# Fitting a nanobody to an acidic, partly oily surface

A surface that mixes carboxylates with aromatic rings poses a chemical problem. Nonpolar groups benefit from burial, but a charge stripped of water needs a new partner. The target here, a zinc/iron-chelating domain-containing protein from Gloeocapsopsis, presented such a mixture.

Target sequence: MATWHCVKQCGACCNLDPADRPDIEDYLSPAELELYFSMVGENGWCINYDRVTRECRIYPDRPRFCRVEPAIFQEMYSIFPEELNDFAIECCQQQISGVYGDRSLEMLRFEQATKD

Starting nanobody: DVQLVESGGGVVQPGGSLRLSCVASGYPVRSFVMGWYRQAPGKEREKVAHIKPGGDTDYADSAKGRFTISRDESKNTVYLQMNSLRPEDTAAYYCRASDYGGRFQYWGQGTLVTVSS

In silico complex, binder last:
Amino acid sequence: MATWHCVKQCGACCNLDPADRPDIEDYLSPAELELYFSMVGENGWCINYDRVTRECRIYPDRPRFCRVEPAIFQEMYSIFPEELNDFAIECCQQQISGVYGDRSLEMLRFEQATKD
Amino acid sequence: DVQLVESGGGVVQPGGSLRLSCVASGYPVRSFVMGWYRQAPGKEREKVAHIKPGGDTDYADSAKGRFTISRDESKNTVYLQMNSLRPEDTAAYYCRASDYGGRFQYWGQGTLVTVSS
Repeated sequence: MATWHCVKQCGACCNLDPADRPDIEDYLSPAELELYFSMVGENGWCINYDRVTRECRIYPDRPRFCRVEPAIFQEMYSIFPEELNDFAIECCQQQISGVYGDRSLEMLRFEQATKD
Repeated sequence: DVQLVESGGGVVQPGGSLRLSCVASGYPVRSFVMGWYRQAPGKEREKVAHIKPGGDTDYADSAKGRFTISRDESKNTVYLQMNSLRPEDTAAYYCRASDYGGRFQYWGQGTLVTVSS
């Protein structure tokens, strides 16, 4: 029923706080891990996150680990293409909940955007 | 929501073996970094073994050569086969699932392993 979309001005995936991702090295190659840590800015927010527009400054050129795409999720999480939609929704809900809270405006916007 | 239930702990003599199980619900175990951790009384919780979504495994130095982590996707279960057990392996053993690039952690309630003569 629900269909995954990347919601503009959400920003949840741009919170890269390493304290909240203790197992990140198990998901990234050494080169990607180096890139990931280079992107971590003040208070865990990605250096490419624009606080005023609430968007990623490099959105079209995001690293692999910032994109929701069938091949990437299959490689990183062993998720089959037919499982991607539900898995991506769950991942985003968990991320939004962790960054903004279950009752946040960001969660409401995400849930509305994913409705049929 | 992800839930993890461990089993298989018990009392065993040094040199013995145990097989721990962790049954997961909610999502496929293949999609998480699944792991076993342990905590002895008065000590910090420490990593024992991990298995990644792609199947690669990693072990703490204390477990290498004696313990094997594996999974059975048809039963959505992760195992820890523990051989050549020693008294210092005595601990509560916890199953852990790490989701979405390591951001969220799920833990079981633990299963007790006691190695004593």

All structures and outcomes were computed from modeled complexes, not measured. Numbering runs sequentially along each chain rather than by an antibody scheme. Each trial modified the best design so far and was compared with it, beginning with a nanobody that had no reliably modeled placement on the target.

## 1. Asp99Phe and Tyr100Phe

Predicted engagement of the target by the Asp99Phe, Tyr100Phe variant was essentially unchanged. These replacements made the binder's CDR3 loop more hydrophobic, but the placement remained uncertain, leaving no contacts to interpret. The starting design was retained.

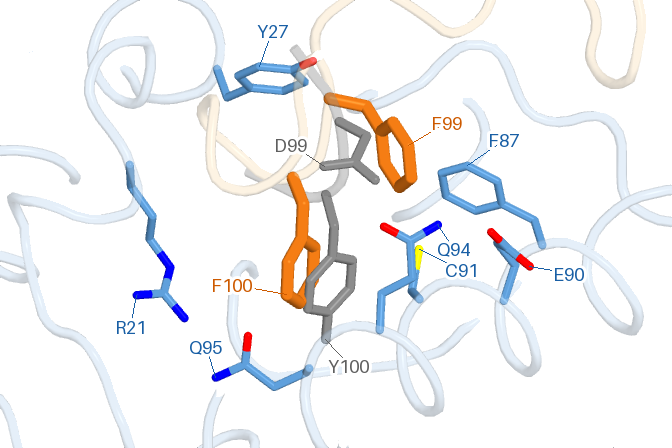
Asp99Phe and Tyr100Phe near target Tyr27 and Phe87, with old side chains gray, new ones orange and target residues blue. The close-ups each come from a single predicted structure, whose polar contacts are dashed; the text follows the consensus of the predictions, so the two can differ.

## 2. Ser31His and Gly101Trp

Following Ser31His and Gly101Trp, predicted affinity increased, and a credible complex emerged. In CDR1, His31 hydrogen-bonded to the backbone of target Tyr77 and packed against target Ile79 and Phe87. In CDR3, Trp101 rested on target Cys91. The rings plausibly supplied surface that serine and glycine lacked, though neither was tested alone. Both were carried forward.

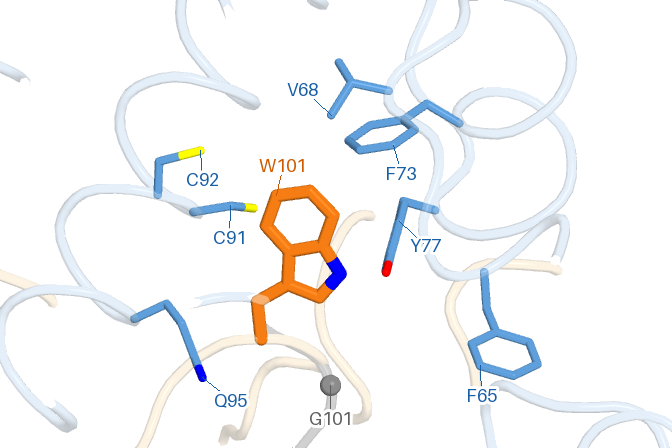
Gly101Trp near target Phe73, Tyr77 and Cys91, with the two designs superimposed.

## 3. Arg103Val and Gln105Met

When Arg103Val and Gln105Met were applied to CDR3, predicted binding stayed about flat. Arg103 had formed a salt bridge with target Asp20 and hydrogen bonds to target Asn15 and the Gly98 backbone. Valine instead packed against target Gln94 and Gln95, while methionine preserved the contact with target Pro22. The salt bridge therefore seemed dispensable here. Neither replacement was kept.

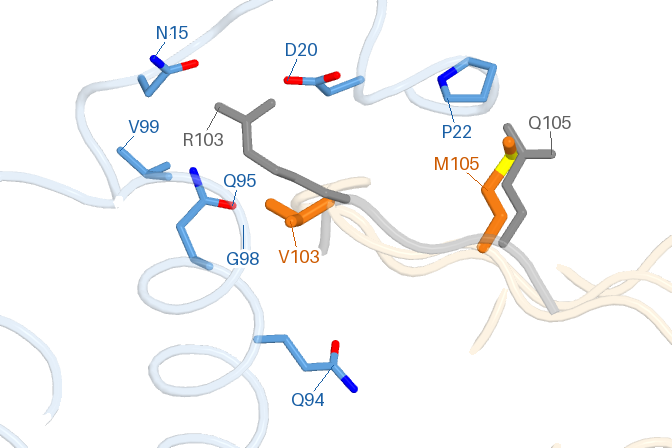
Arg103Val and Gln105Met near target Asp20, Pro22 and Gln95.

## 4. Tyr27Val, His31Asn and Gly54Val

Modeled engagement by the Tyr27Val, His31Asn, Gly54Val variant waned, and its placement became uncertain. The binder's Tyr27 had packed against and hydrogen-bonded to target Glu90, while Gly54 in CDR2 had only grazed target Ser78. Losing both CDR1 rings may have mattered, although crowding by Val54 could not be excluded. The variant was dropped.

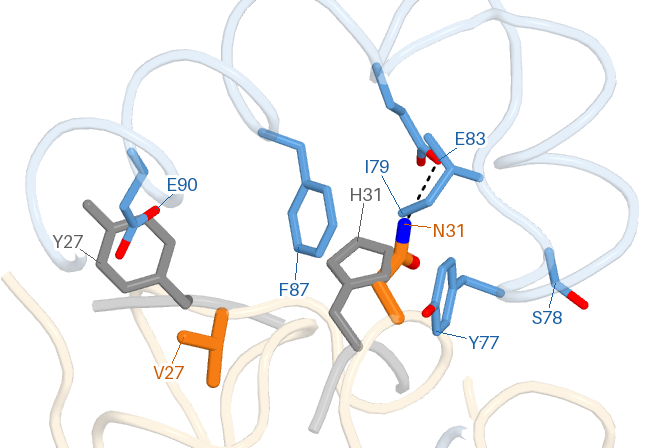
His31Asn and Tyr27Val near target Ile79, Phe87 and Glu90.

## 5. Tyr27Arg, Arg30Phe and Asp99Ile

After Tyr27Arg, Arg30Phe and Asp99Ile, computed affinity was roughly maintained. The binder shifted, giving up Tyr27's bond to target Glu90 and Arg30's salt bridge with target Glu83. In exchange, Phe30 packed on target Phe80, and Ile99 on target Tyr77 and Phe87. Nonpolar gains apparently offset polar losses, and the best design so far stood.

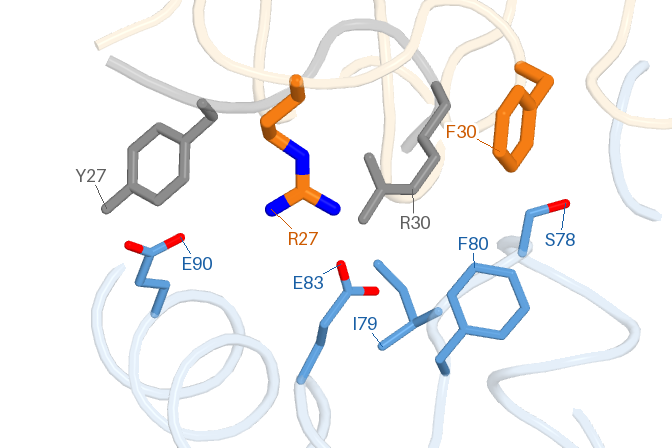
Arg30Phe and Tyr27Arg near target Phe80, Glu83 and Glu90.

## 6. Phe32Asp and Tyr100Gln

With Phe32Asp and Tyr100Gln in place, predicted binding went down and no dependable complex formed. The binder's Phe32 had only brushed target Tyr27, whereas Tyr100 had packed on target Tyr77. Losing that packing or adding a carboxylate near an acidic surface could each have hurt. Both replacements were discarded.

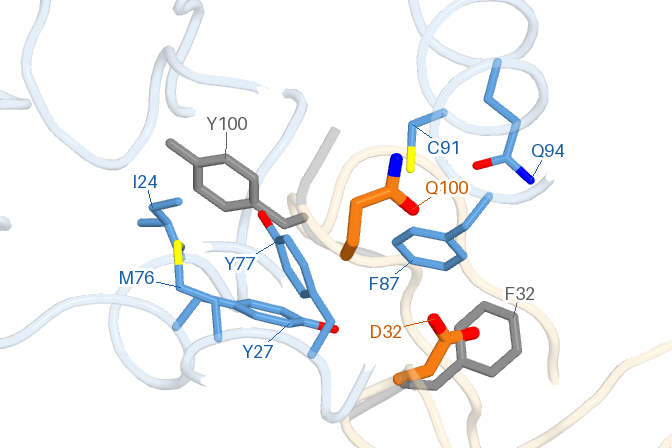
Tyr100Gln and Phe32Asp near target Tyr27 and Tyr77.

## 7. Val33Phe, Pro53Gln, Tyr100Lys and Phe104Tyr

Engagement by the Val33Phe, Pro53Gln, Tyr100Lys, Phe104Tyr variant was predicted to remain similar, in a shifted position. Phe33 lost valine's backbone bond to target Tyr27, but Gln53 and the Lys100 backbone now bonded to that residue. Tyr104 added hydrogen bonds to target Ser97 and Gly98. Lysine still packed on target Tyr77, suggesting that its long chain could substitute for a ring in this arrangement. Nothing was carried forward.

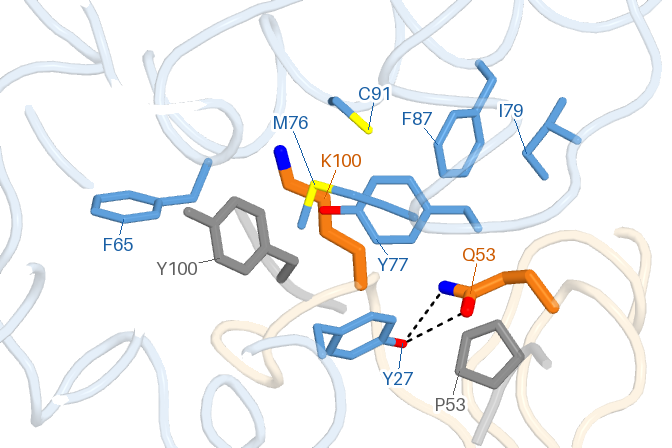
Tyr100Lys and Pro53Gln near target Tyr27, Tyr77 and Cys91.

## 8. Arg30Tyr, His31Arg, Lys52Asn and Gly54His

Following Arg30Tyr, His31Arg, Lys52Asn and Gly54His, expected affinity decreased, and the binder had no settled placement. The replacements disturbed Arg30's salt bridge with target Glu83, His31's fit against target Ile79 and Phe87, and Lys52's packing on target Asp26. No single cause could be isolated, and the set was dropped.

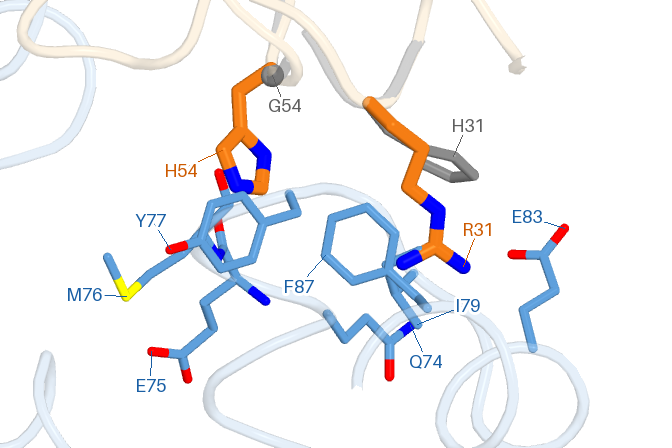
His31Arg and Gly54His near target Tyr77, Ile79 and Glu83, with the two designs superimposed.

## 9. His31Trp, Tyr100Asp, Trp101Ile and Arg103Tyr

When His31Trp, Tyr100Asp, Trp101Ile and Arg103Tyr were applied, predicted binding fell sharply, leaving no credible complex. All four original residues had contacted the target. Putting a carboxylate where Tyr100 had met target Tyr77, while shrinking the side chain beside target Cys91, plausibly undermined the CDR3 packing. None was kept.

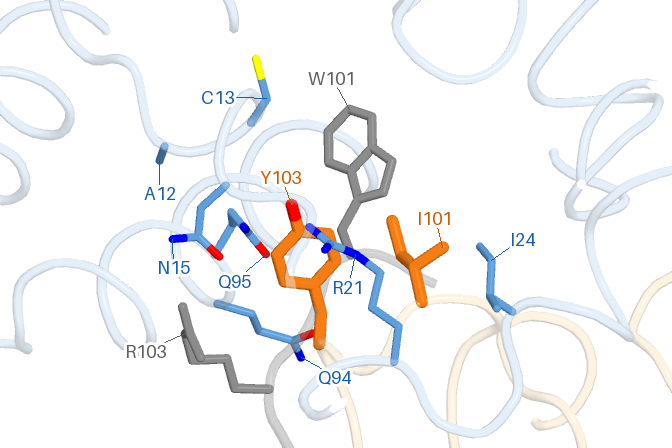
Arg103Tyr and Trp101Ile near target Asn15, Arg21 and Gln95, with the two designs superimposed.

## 10. His50Tyr, Arg96His, Trp101Gln and Gly102Trp

Modeled engagement by the His50Tyr, Arg96His, Trp101Gln, Gly102Trp variant waned greatly, and its position was unresolved. His50 had hydrogen-bonded to target Asp26, and Arg96 had paired with target Asp23. Moving tryptophan one place along CDR3, to where glycine had skirted target Asp20 and Arg21, did not rescue the combination. It was discarded.

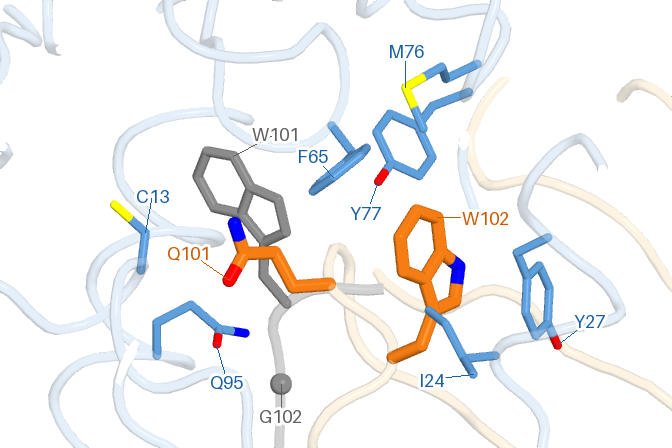
Trp101Gln and Gly102Trp near target Phe65, Tyr77 and Gln95.

## 11. Val33Thr and Asp99Ser

After Val33Thr and Asp99Ser, predicted affinity increased greatly. Valine had packed on target Asp26 and Tyr27 and bonded to the latter through its backbone. Threonine, similar in shape, kept that bond and added hydrogen bonds to both residues. Ser99, like the aspartate, made only glancing contact, but removing a negative charge may have eased repulsion.

Elsewhere, the binder's Arg30 gained packing on target Phe80, and His31 gained bonds to target Glu83 and the Ser78 backbone. Both replacements were carried forward, with the credit undivided.

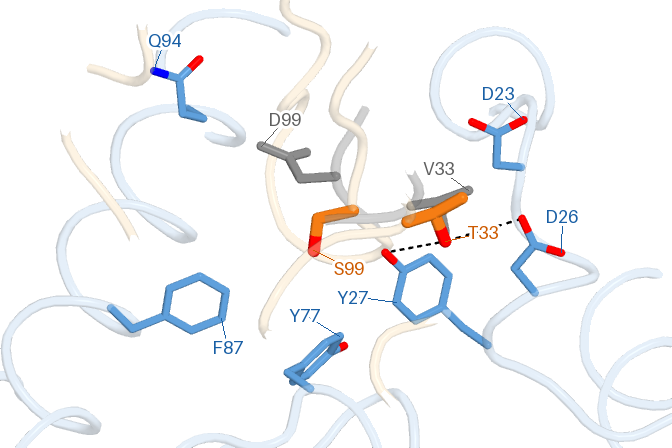
Val33Thr and Asp99Ser near target Asp26, Tyr27 and Tyr77.

## 12. Pro28Gly, Pro53Leu and Arg103His

With Pro28Gly, Pro53Leu and Arg103His applied, computed binding dropped steeply and the placement became unreliable. Pro28 had only grazed target Glu83, but Pro53 had packed on target Tyr27 and Tyr77, and Arg103 had paired with target Asp20. Removing two prolines might have loosened the loops in this background. The set was not kept.

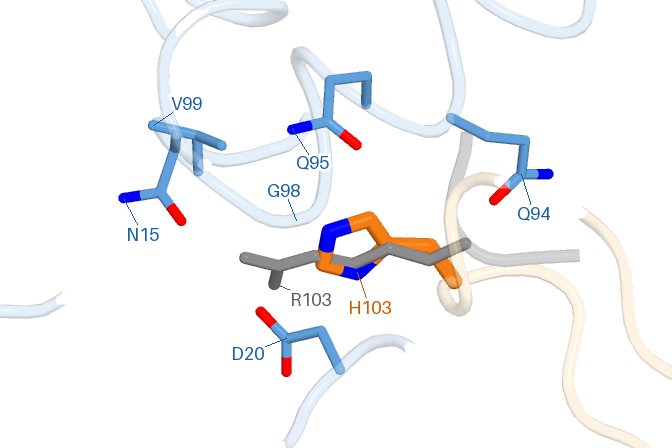
Arg103His near target Asn15, Asp20 and Gly98.

## 13. Lys52Phe, Pro53Glu and Tyr106Arg

Predicted engagement by the Lys52Phe, Pro53Glu, Tyr106Arg variant waned markedly. Phe52 still packed on target Asp26 and Glu53 on target Tyr27 and Tyr77, while Arg106 found no lasting partner. However, the binder's Glu53 and His31 lacked the earlier bonds to target Ser78, and His31 also released the target Tyr77 backbone. Making CDR2 more negative near target Asp26 may have contributed. The variant was dropped.

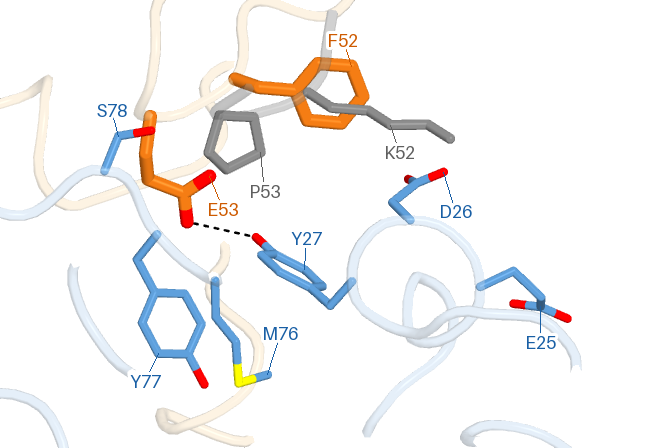
Pro53Glu and Lys52Phe near target Glu25, Asp26 and Tyr77.

## 14. Thr33Pro, Trp101Tyr and Arg103Lys

Following Thr33Pro, Trp101Tyr and Arg103Lys, modeled affinity decreased greatly. Proline, with neither a hydroxyl nor a backbone NH, lost threonine's hydrogen bonds to target Asp26 and Tyr27. Trp101 had by now packed against target Phe73, Tyr77 and Cys91, whereas tyrosine made only light contacts. Lys103 preserved the salt bridge with target Asp20, making the other replacements the likelier causes. All were discarded.

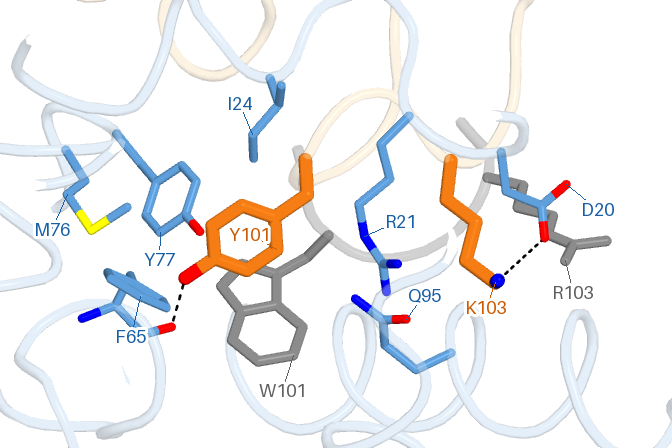
Trp101Tyr and Arg103Lys near target Asp20, Phe65 and Tyr77, with the two designs superimposed.

## 15. Pro53Leu and Arg103His

When Pro53Leu and Arg103His were applied alone, predicted binding went down. Leucine kept the packing on target Tyr27 and Tyr77 but lost the backbone bond to target Ser78. Histidine offered target Asp20 a hydrogen bond instead of a salt bridge. The decline was milder than in trial 12, suggesting that Pro28Gly had added to the cost there. The pair was dropped.

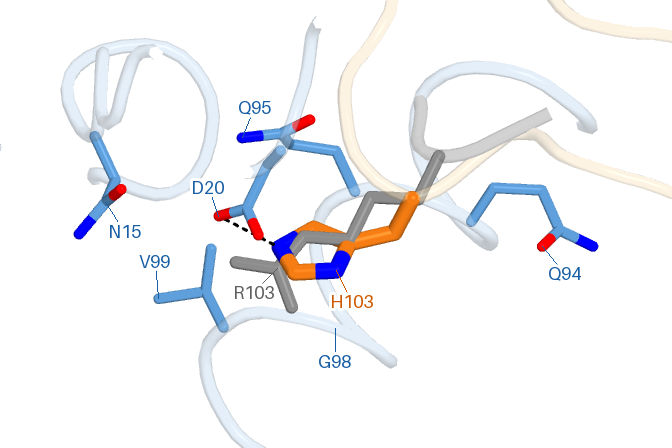
Arg103His near target Asp20, Gln95 and Gly98.

## 16. Lys52Asn and Pro53Leu

Computed engagement by the Lys52Asn, Pro53Leu variant waned. Asn52 lost lysine's contact with target Asp26, and Leu53 again packed without bonding to target Ser78. The binder shifted, pulling its Tyr27 off target Glu90 and its His31 off target Tyr77 and Phe87. New CDR3 contacts apparently failed to compensate, and neither replacement was kept.

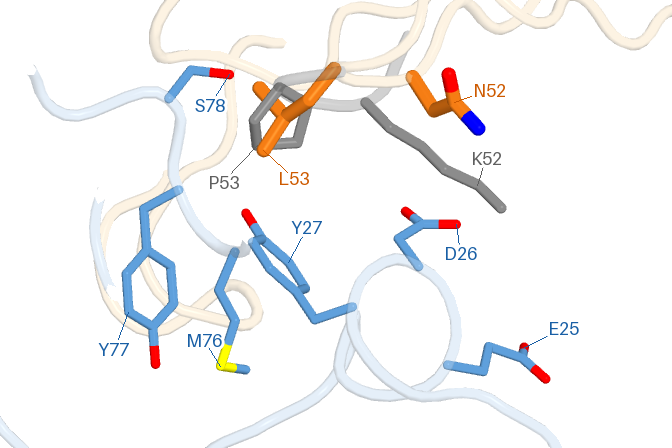
Pro53Leu and Lys52Asn near target Asp26, Tyr27 and Ser78.

## 17. Gly54Arg and Tyr100Leu

After Gly54Arg and Tyr100Leu, expected affinity fell steeply, with no trustworthy placement. The binder's Tyr100 had by this stage nestled among target Arg21, Ile24, Tyr27, Tyr36, Phe65 and Tyr77. Leucine probably filled that space poorly, although arginine might also have crowded the site beside target Ser78. Both were discarded.

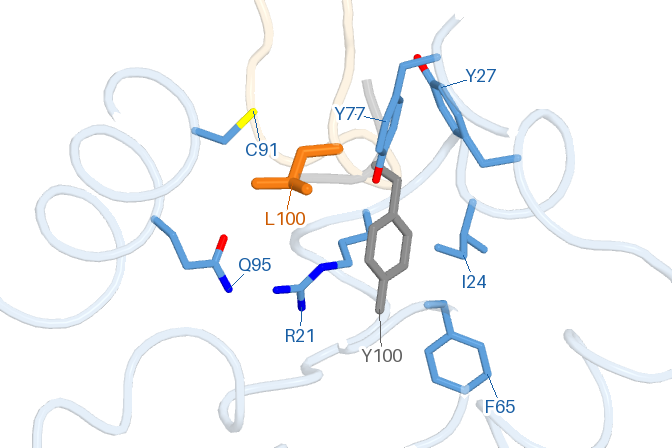
Tyr100Leu near target Ile24, Tyr27, Phe65 and Tyr77.

## 18. Lys52Asn, Arg96Asn and Arg103His

With Lys52Asn, Arg96Asn and Arg103His applied, predicted binding went up. Asn52 maintained the packing on target Asp26, and His103 hydrogen-bonded to target Asp20 in place of the salt bridge. Asn96 gave up its pairing with target Asp23, but the binder's framework Lys47 took over. Removing three positive charges thus helped overall against an acidic target, suggesting that placement mattered more than net charge. All were carried forward.

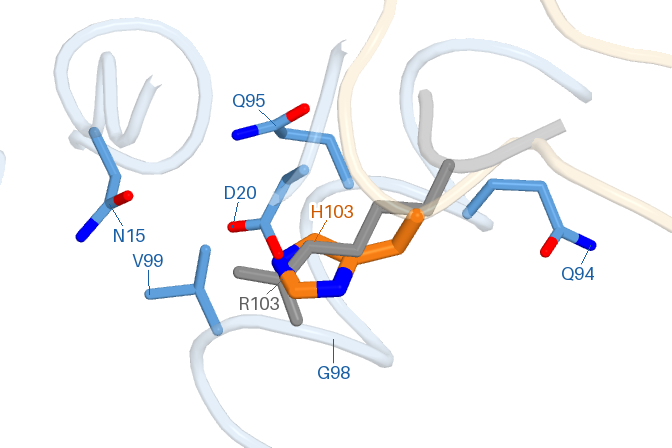
Arg103His near target Asn15, Asp20 and Gln95.

## 19. Pro28Gly, Pro53Leu, Gln105Tyr and Tyr106Asn

Predicted engagement by the Pro28Gly, Pro53Leu, Gln105Tyr, Tyr106Asn variant intensified, and all four replacements were kept. Leu53 packed on target Tyr27 and Tyr77, Gly28 made no steady contact, and Tyr105 only grazed target Asp20. Asn106 lost a hydrogen bond to target Gln94, while the binder's Asp1 gained a backbone bond to target Glu90.

These contacts did not explain the gain. Pro28Gly and Pro53Leu had appeared in weaker variants, so their effects probably depended on the surrounding residues.

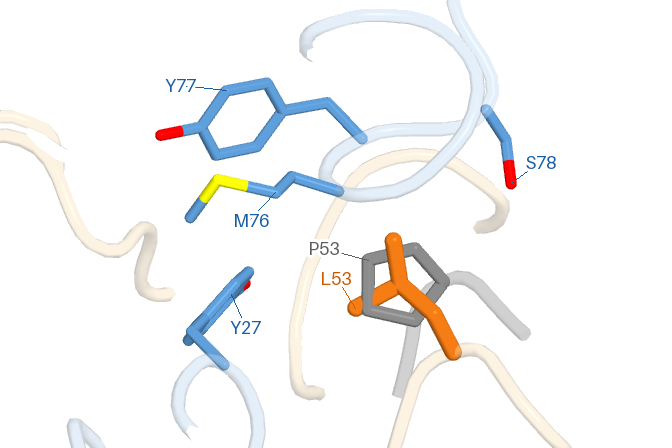
Pro53Leu near target Tyr27, Met76, Tyr77 and Ser78.

## What this target wants from a binder

The best design overall combined the replacements from trials 2, 11, 18 and 19. It had a confidently modeled interface and was predicted to bind far better than the start.

Final nanobody: DVQLVESGGGVVQPGGSLRLSCVASGYGVRHFTMGWYRQAPGKEREKVAHINLGGDTDYADSAKGRFTISRDESKNTVYLQMNSLRPEDTAAYYCNASSYWGHFYNWGQGTLVTVSS

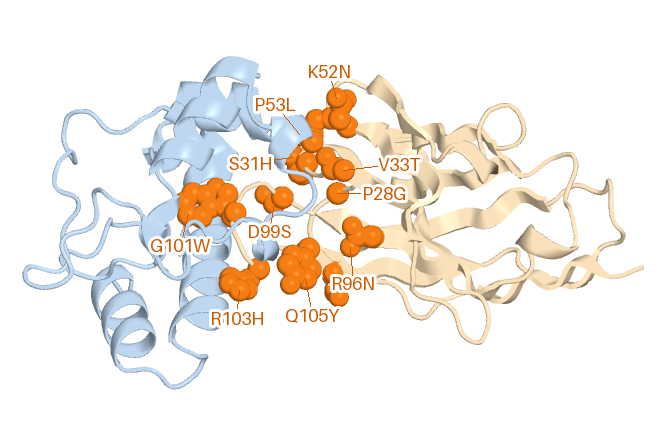
The final complex, with the target pale blue, the binder pale orange and side chains that differ from the start as orange spheres.

The predictions favored large aromatic side chains in CDR3. The binder's Tyr100 occupied a site lined by target Ile24, Tyr27, Tyr36, Phe65, Met76 and Tyr77. Trp101 covered target Val68, Phe73, Tyr77 and Cys91, and Phe104 lay against target Phe87 and Cys91.

Around that core, they favored well-placed hydrogen-bonding groups: His31 for the target backbone at Tyr77 and Ser78, Thr33 and His50 for target Asp26, and His103 for target Asp20. The binder's Lys47 paired with target Asp23, while proline or leucine at position 53 supplied nonpolar packing. A small, neutral residue suited position 99.

The predictions disfavored variants that added carboxylates at binder positions 32, 53 or 100, put proline at 33, enlarged Gly54, or replaced His31 or Trp101. Because every replacement was tested alongside others, these preferences were inferences from combinations rather than verdicts on single residues.